Student: My starting design is a nanobody against a KEOPS complex subunit from Candidatus Thermoplasmatota. How does it sit?

Target: MRSAVIEIEFEERKDLDIIFRSVKPEVEKEIPKTKVSIEKIDNKMMILRIESKDTSSLRAACNSFLRWIETARSVKEVIEVEDN

Nanobody: QVQLVESGGGSVQAGGSLRLSCAASGNVSILNAMGWFRQGPGKEREGVASIKLSDGSTYYTDSVKGRFTISQDNAKNTIYLQMNSLKPEDTAMYFCAGGRIWISNEADEDDYGYWGRGTQVTVSS

Backbone model:
Amino acid sequence: MRSAVIEIEFEERKDLDIIFRSVKPEVEKEIPKTKVSIEKIDNKMMILRIESKDTSSLRAACNSFLRWIETARSVKEVIEVEDN
Amino acid sequence: QVQLVESGGGSVQAGGSLRLSCAASGNVSILNAMGWFRQGPGKEREGVASIKLSDGSTYYTDSVKGRFTISQDNAKNTIYLQMNSLKPEDTAMYFCAGGRIWISNEADEDDYGYWGRGTQVTVSS
């Protein structure tokens, strides 16, 4: 197997736009043995498609992109205290 | 490493039709999206229509919806733009573009890395 698809749904457009902007330059780089494409769907979903000639290259690319996405995706939690 | 060659431009009277073709060659497997852009006299280049090559999903700018149709022939690595009900405002140099990025609700030239030389479309009133 030599391809992977990473799909991420976002609750807010601004988070999608931030992550998309962070990932876009990495998609445009030439990576040996690896082809990458990205889709942005309706300001709600980002889809990253990775193809590599061998499994080792695919795994490395997937892990690299997932780490980039996780770093950029800082979770902001609003903890609402329940009042009576 | 990807070459794009447009054809099918020309002159036509308002209300007429034209069909543009764009053949891709070279390392075409890196492409995820292809599209058409246009630049009218004294204007900036704008996206007209685009297609996601893997499943045929399309995008059209508002001014051409219902009149233009983008399509693909994967066996020939070619996309087409059928332009019907042409208006003088459609007069422009039309460029084929290809890239690795697909966005469902816009076509931005900064997202496309491979470009043809363009084909002129002139619509007279």

Tutor: Structures and outcomes here all come from prediction, not from measurement. With each chain numbered sequentially, CDR3 residues Arg100, Trp102 and Ser104 pair backbone to backbone with a target strand at Ile38 and Lys40. Between them, Ile101 and Ile103 rest against the target's helix residue Phe20. Binder Asp111 and Lys52 form salt bridges with target Lys24 and Glu39 respectively, while CDR1 touches target Lys35 and Ser37. This is our first template, the best design so far.

Student: Consider D111Y. Does it raise, lower, or preserve binding?

Tutor: It lowers predicted binding. Neutral tyrosine cannot keep the salt bridge to target Lys24, a plausible reason why the nanobody no longer docks convincingly.

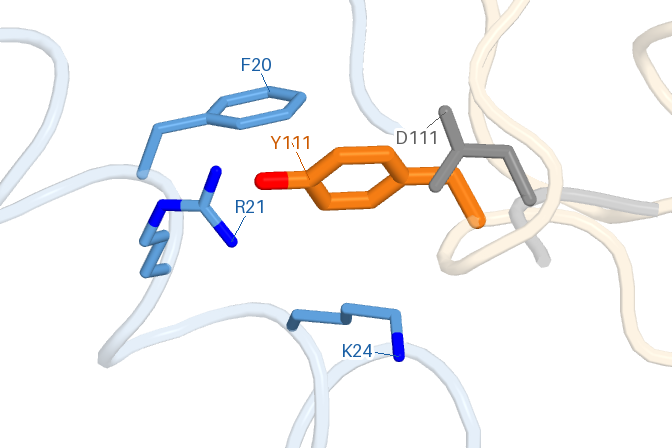
D111Y, with the old side chain gray, the new one orange, and target Phe20, Arg21 and Lys24 blue. Dashes in these pictures mark polar contacts in a single prediction; some don't hold up in repeat predictions, and the text doesn't count them.

Student: Would S104N be an affinity-maturing mutation?

Tutor: No, it erodes predicted affinity. Serine lies against target Ile41 and hydrogen-bonds to both the backbone and side chain of Asp42. The variant has no reliable placement, perhaps because asparagine is too long for those bonds.

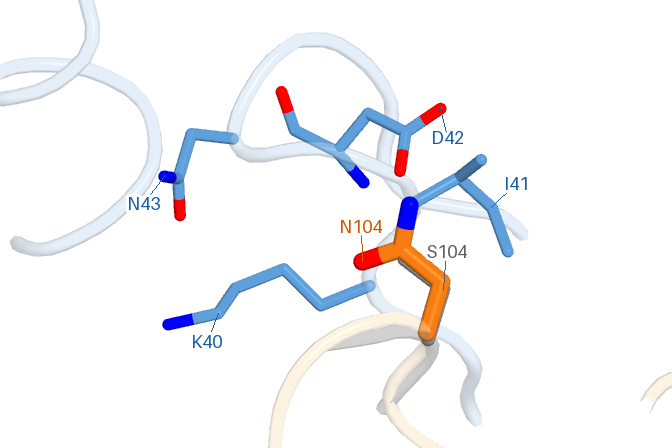
S104N laid onto the template's pose, near target Ile41 and Asp42.

Student: Is N32I an improvement or a regression?

Tutor: A predicted improvement, and it becomes the template. Both side chains touch target Ser37 from CDR1, while binder Lys52 loses its packing against target Glu39. These contacts don't explain the gain.

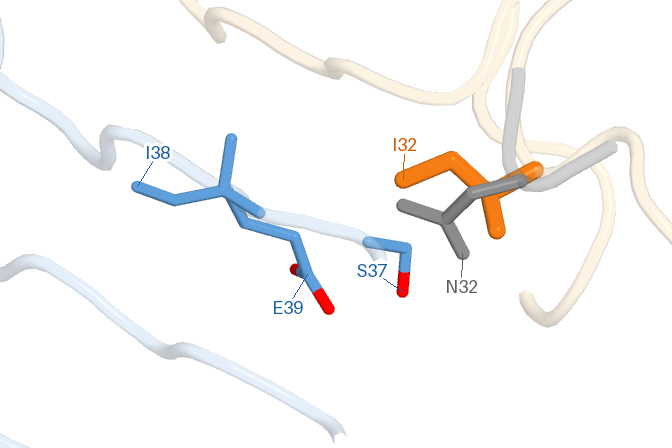
N32I beside target Ser37, Ile38 and Glu39.

Student: Does I32S reduce affinity?

Tutor: No, predicted affinity is about the same, and we keep Ile32. Serine only grazes target Ser37, binder Lys52 regains its packing against target Glu39, and binder Trp102 shifts from Glu39 to target Ile41. Position 32 apparently needn't be hydrophobic.

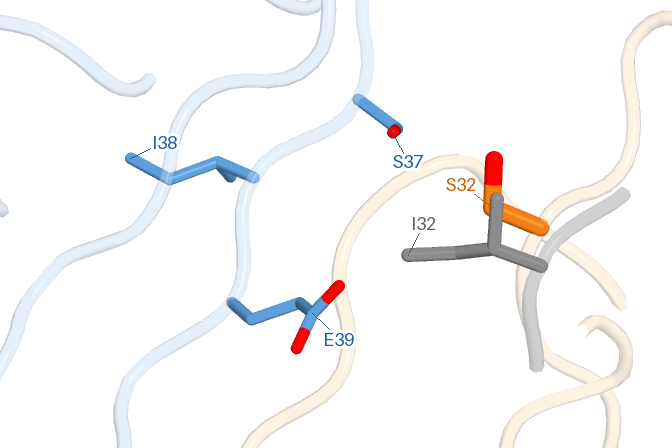
I32S beside target Ser37, Ile38 and Glu39.

Student: What does I103G do to binding?

Tutor: It lowers it in the prediction. Isoleucine contacts target Phe20 and Lys40, which glycine scarcely reaches. Binder Arg100 and Ile101 gain helix contacts, but Ser104 loses its backbone bonds to target Lys40 and Asp42. Flexible glycine may loosen that end of the pairing.

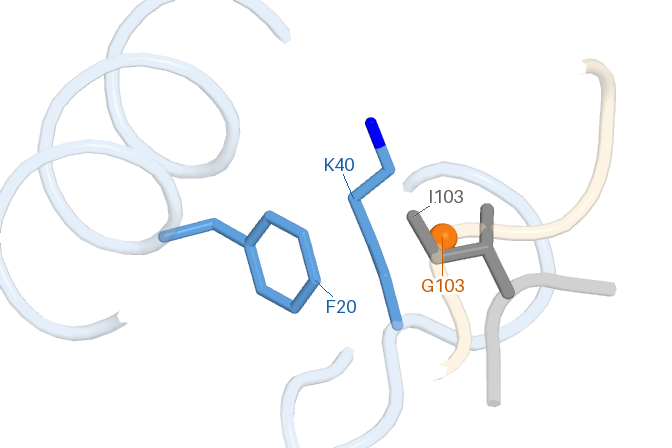
I103G with target Phe20 and Lys40.

Student: Would I103F mature affinity?

Tutor: No, computed affinity falls sharply, and no dependable pose emerges. The ring may be too bulky for the space by target Phe20 and Lys40.

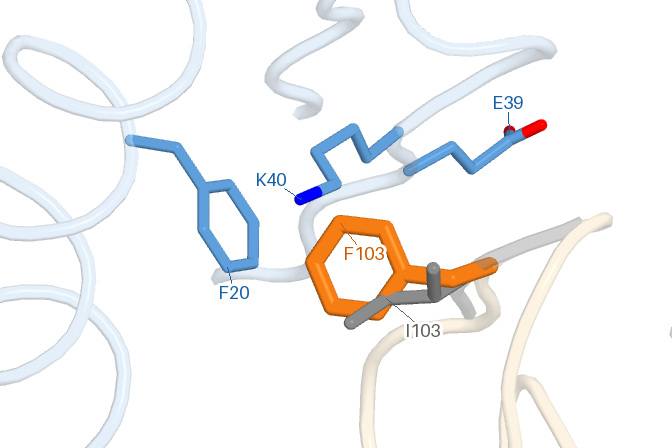
I103F laid onto the template's pose, near target Phe20 and Lys40.

Student: Is I101V better or worse than the template?

Tutor: Neither; it is predicted to perform on par, so Ile101 stays. Valine keeps target Phe20, Lys24 and Ile38 and loses only Glu28, suggesting that a shorter branched side chain suffices between helix and strand.

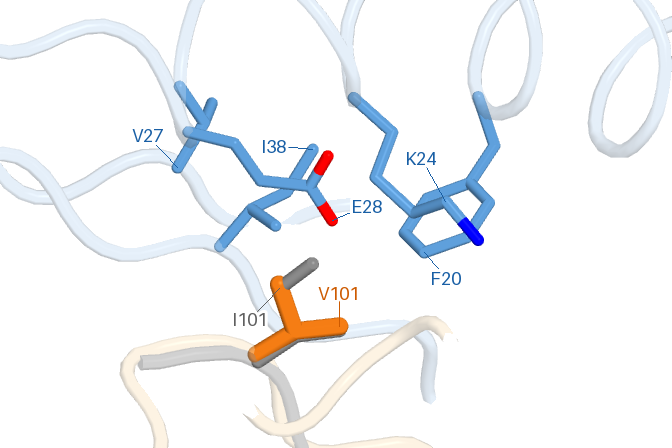
I101V among target Phe20, Lys24, Glu28 and Ile38.

Student: Does S104W reduce affinity?

Tutor: Yes, the predicted loss is large, with no convincing docking. Tryptophan lacks serine's hydroxyl for bonding to target Asp42 and probably crowds the backbone pairing at Lys40.

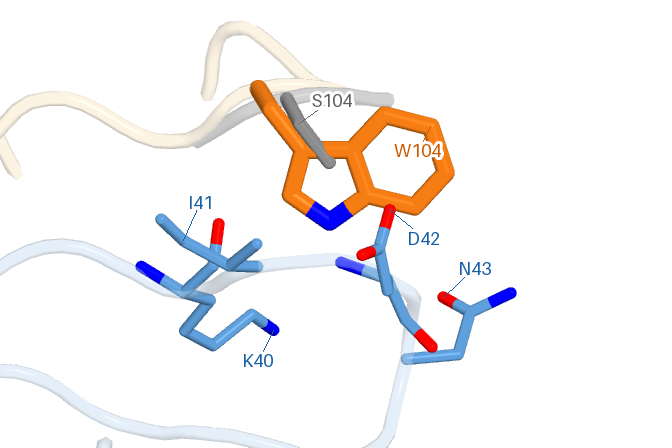
S104W beside target Lys40, Ile41 and Asp42.

Student: Consider I101F. Does binding rise, fall or hold?

Tutor: Modelled binding falls steeply, and the nanobody's position becomes uncertain. Phenylalanine is still hydrophobic, but probably cannot fit isoleucine's niche among target Phe20, Lys24 and Ile38.

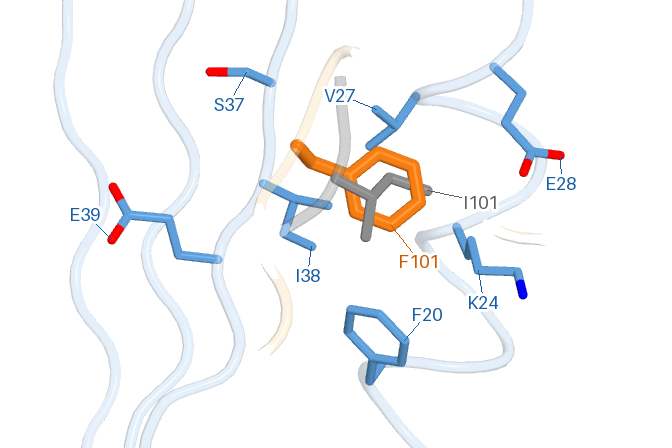
I101F laid onto the template's pose, among target Phe20, Lys24 and Ile38.

Student: Would R100Y count as affinity maturation?

Tutor: No, it badly erodes predicted affinity. In this template, arginine lies against target Val36 and hydrogen-bonds to its backbone, besides pairing with Ile38. Tyrosine yields no trustworthy pose; its rigid ring may be a poor substitute for a flexible, positive side chain.

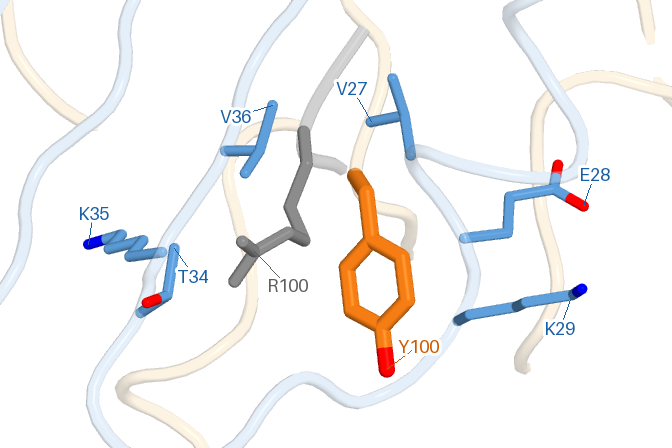
R100Y near target Val27, Lys35 and Val36.

Student: Is R100L an improvement or a regression?

Tutor: A large predicted regression, again without a settled pose. Leucine's side chain cannot donate hydrogen bonds to the target backbone around Val36, which may contribute.

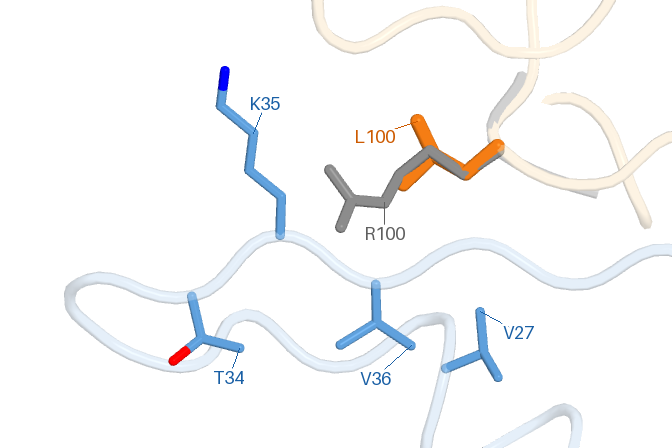
R100L laid onto the template's pose, near target Lys35 and Val36.

Student: Does I103T reduce affinity?

Tutor: No, it greatly raises predicted affinity and joins N32I in the template. Threonine keeps the contact with target Lys40 but gives up Phe20. Binder Asp110 gains a backbone hydrogen bond to target Lys24, binder Lys52 settles against target Glu39, and binder Ile101 leaves target Glu28. Threonine has isoleucine's strand-favoring beta branch in a smaller, more polar form, which may suit this spot.

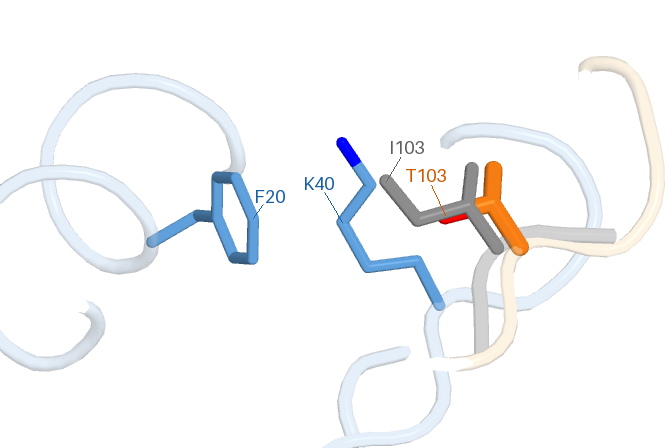
I103T with target Phe20 and Lys40.

Student: Consider K52N on that template. What happens to binding?

Tutor: It is predicted to weaken. The CDR2 salt bridge to target Glu39 becomes a neutral hydrogen bond, and binder Asp55 now lies near that glutamate. Lost attraction and added repulsion could both matter.

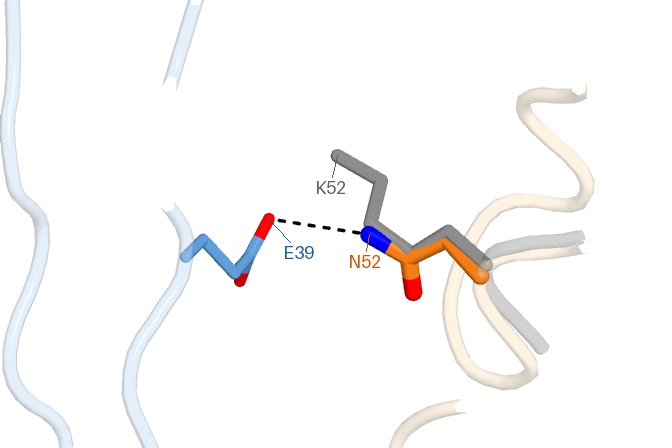
K52N beside target Glu39.

Student: Would R100L mature affinity with Thr103 present?

Tutor: No, predicted affinity still drops, though less than in the earlier step. Leucine retains arginine's contact with target Ser37 and its backbone bond to Ile38, and binder Glu106 gains a salt bridge to target Lys40. The contacts leave the loss unexplained.

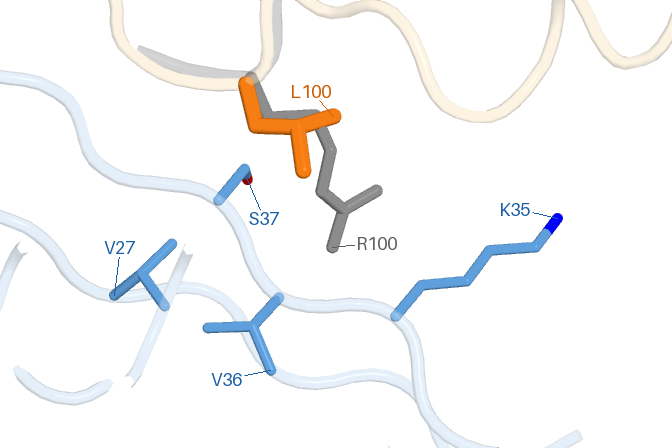
R100L near target Val36 and Ser37.

Student: Is R100K better or worse for binding?

Tutor: Neither; the prediction puts it level, so Arg100 stays. Lysine keeps the pairing with target Ile38 and trades the Ser37 contact for a hydrogen bond to target Val27's backbone. Set against tyrosine and leucine, this suggests that a long, positive side chain is what counts.

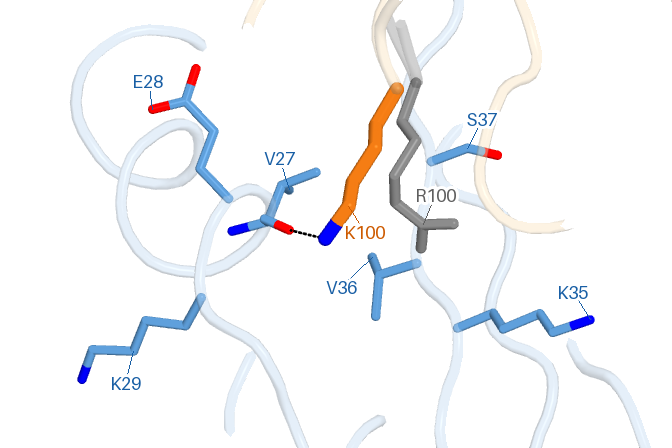
R100K near target Val27, Val36 and Ser37.

Student: Does I101L reduce affinity?

Tutor: Yes, computed affinity drops a great deal. Isoleucine nestles among target Phe20, Lys24, Val27 and Ile38, whereas the leucine variant cannot be placed reliably. Leucine is the same size but branches farther out, so with valine tolerated and phenylalanine not, beta branching seems important.

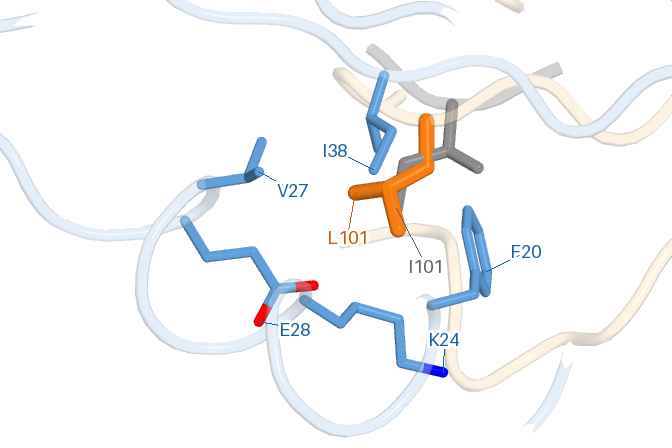
I101L among target Phe20, Lys24, Val27 and Ile38.

Student: Consider D111W. Does it raise, lower, or preserve binding?

Tutor: It lowers predicted binding severely, leaving no credible pose. Like tyrosine, tryptophan replaces the charge facing target Lys24 with a large ring, so lost charge and added bulk can't be told apart.

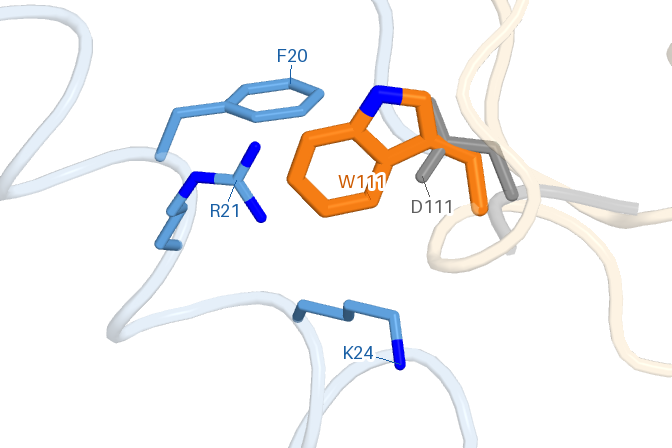
D111W near target Phe20, Arg21 and Lys24.

Student: Which design comes out best?

Tutor: The one carrying N32I and I103T. It is predicted to bind far better than the start, with moderate confidence in its interface.

Its sequence: QVQLVESGGGSVQAGGSLRLSCAASGNVSILIAMGWFRQGPGKEREGVASIKLSDGSTYYTDSVKGRFTISQDNAKNTIYLQMNSLKPEDTAMYFCAGGRIWTSNEADEDDYGYWGRGTQVTVSS

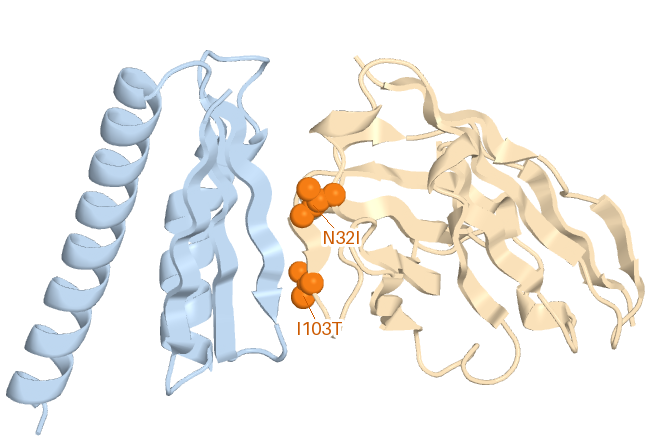
The final complex, with the target pale blue, the binder pale orange, and the N32I and I103T side chains as orange spheres.

Student: So what does this target want from a binder?

Tutor: The predictions favor a CDR3 whose backbone pairs with the target strand at Ile38 and Lys40. Along that stretch of the binder, they prefer arginine or lysine at 100, isoleucine or valine at 101, threonine at 103 and a small hydrogen-bonding serine at 104. They also favor keeping binder Lys52 opposite target Glu39 and binder Asp111 opposite target Lys24, with isoleucine or serine at binder position 32. They argue against removing those salt bridges, against leucine at 100 or 101, glycine at 103 and asparagine at 104, and against aromatic rings at 100, 101, 103, 104 or 111.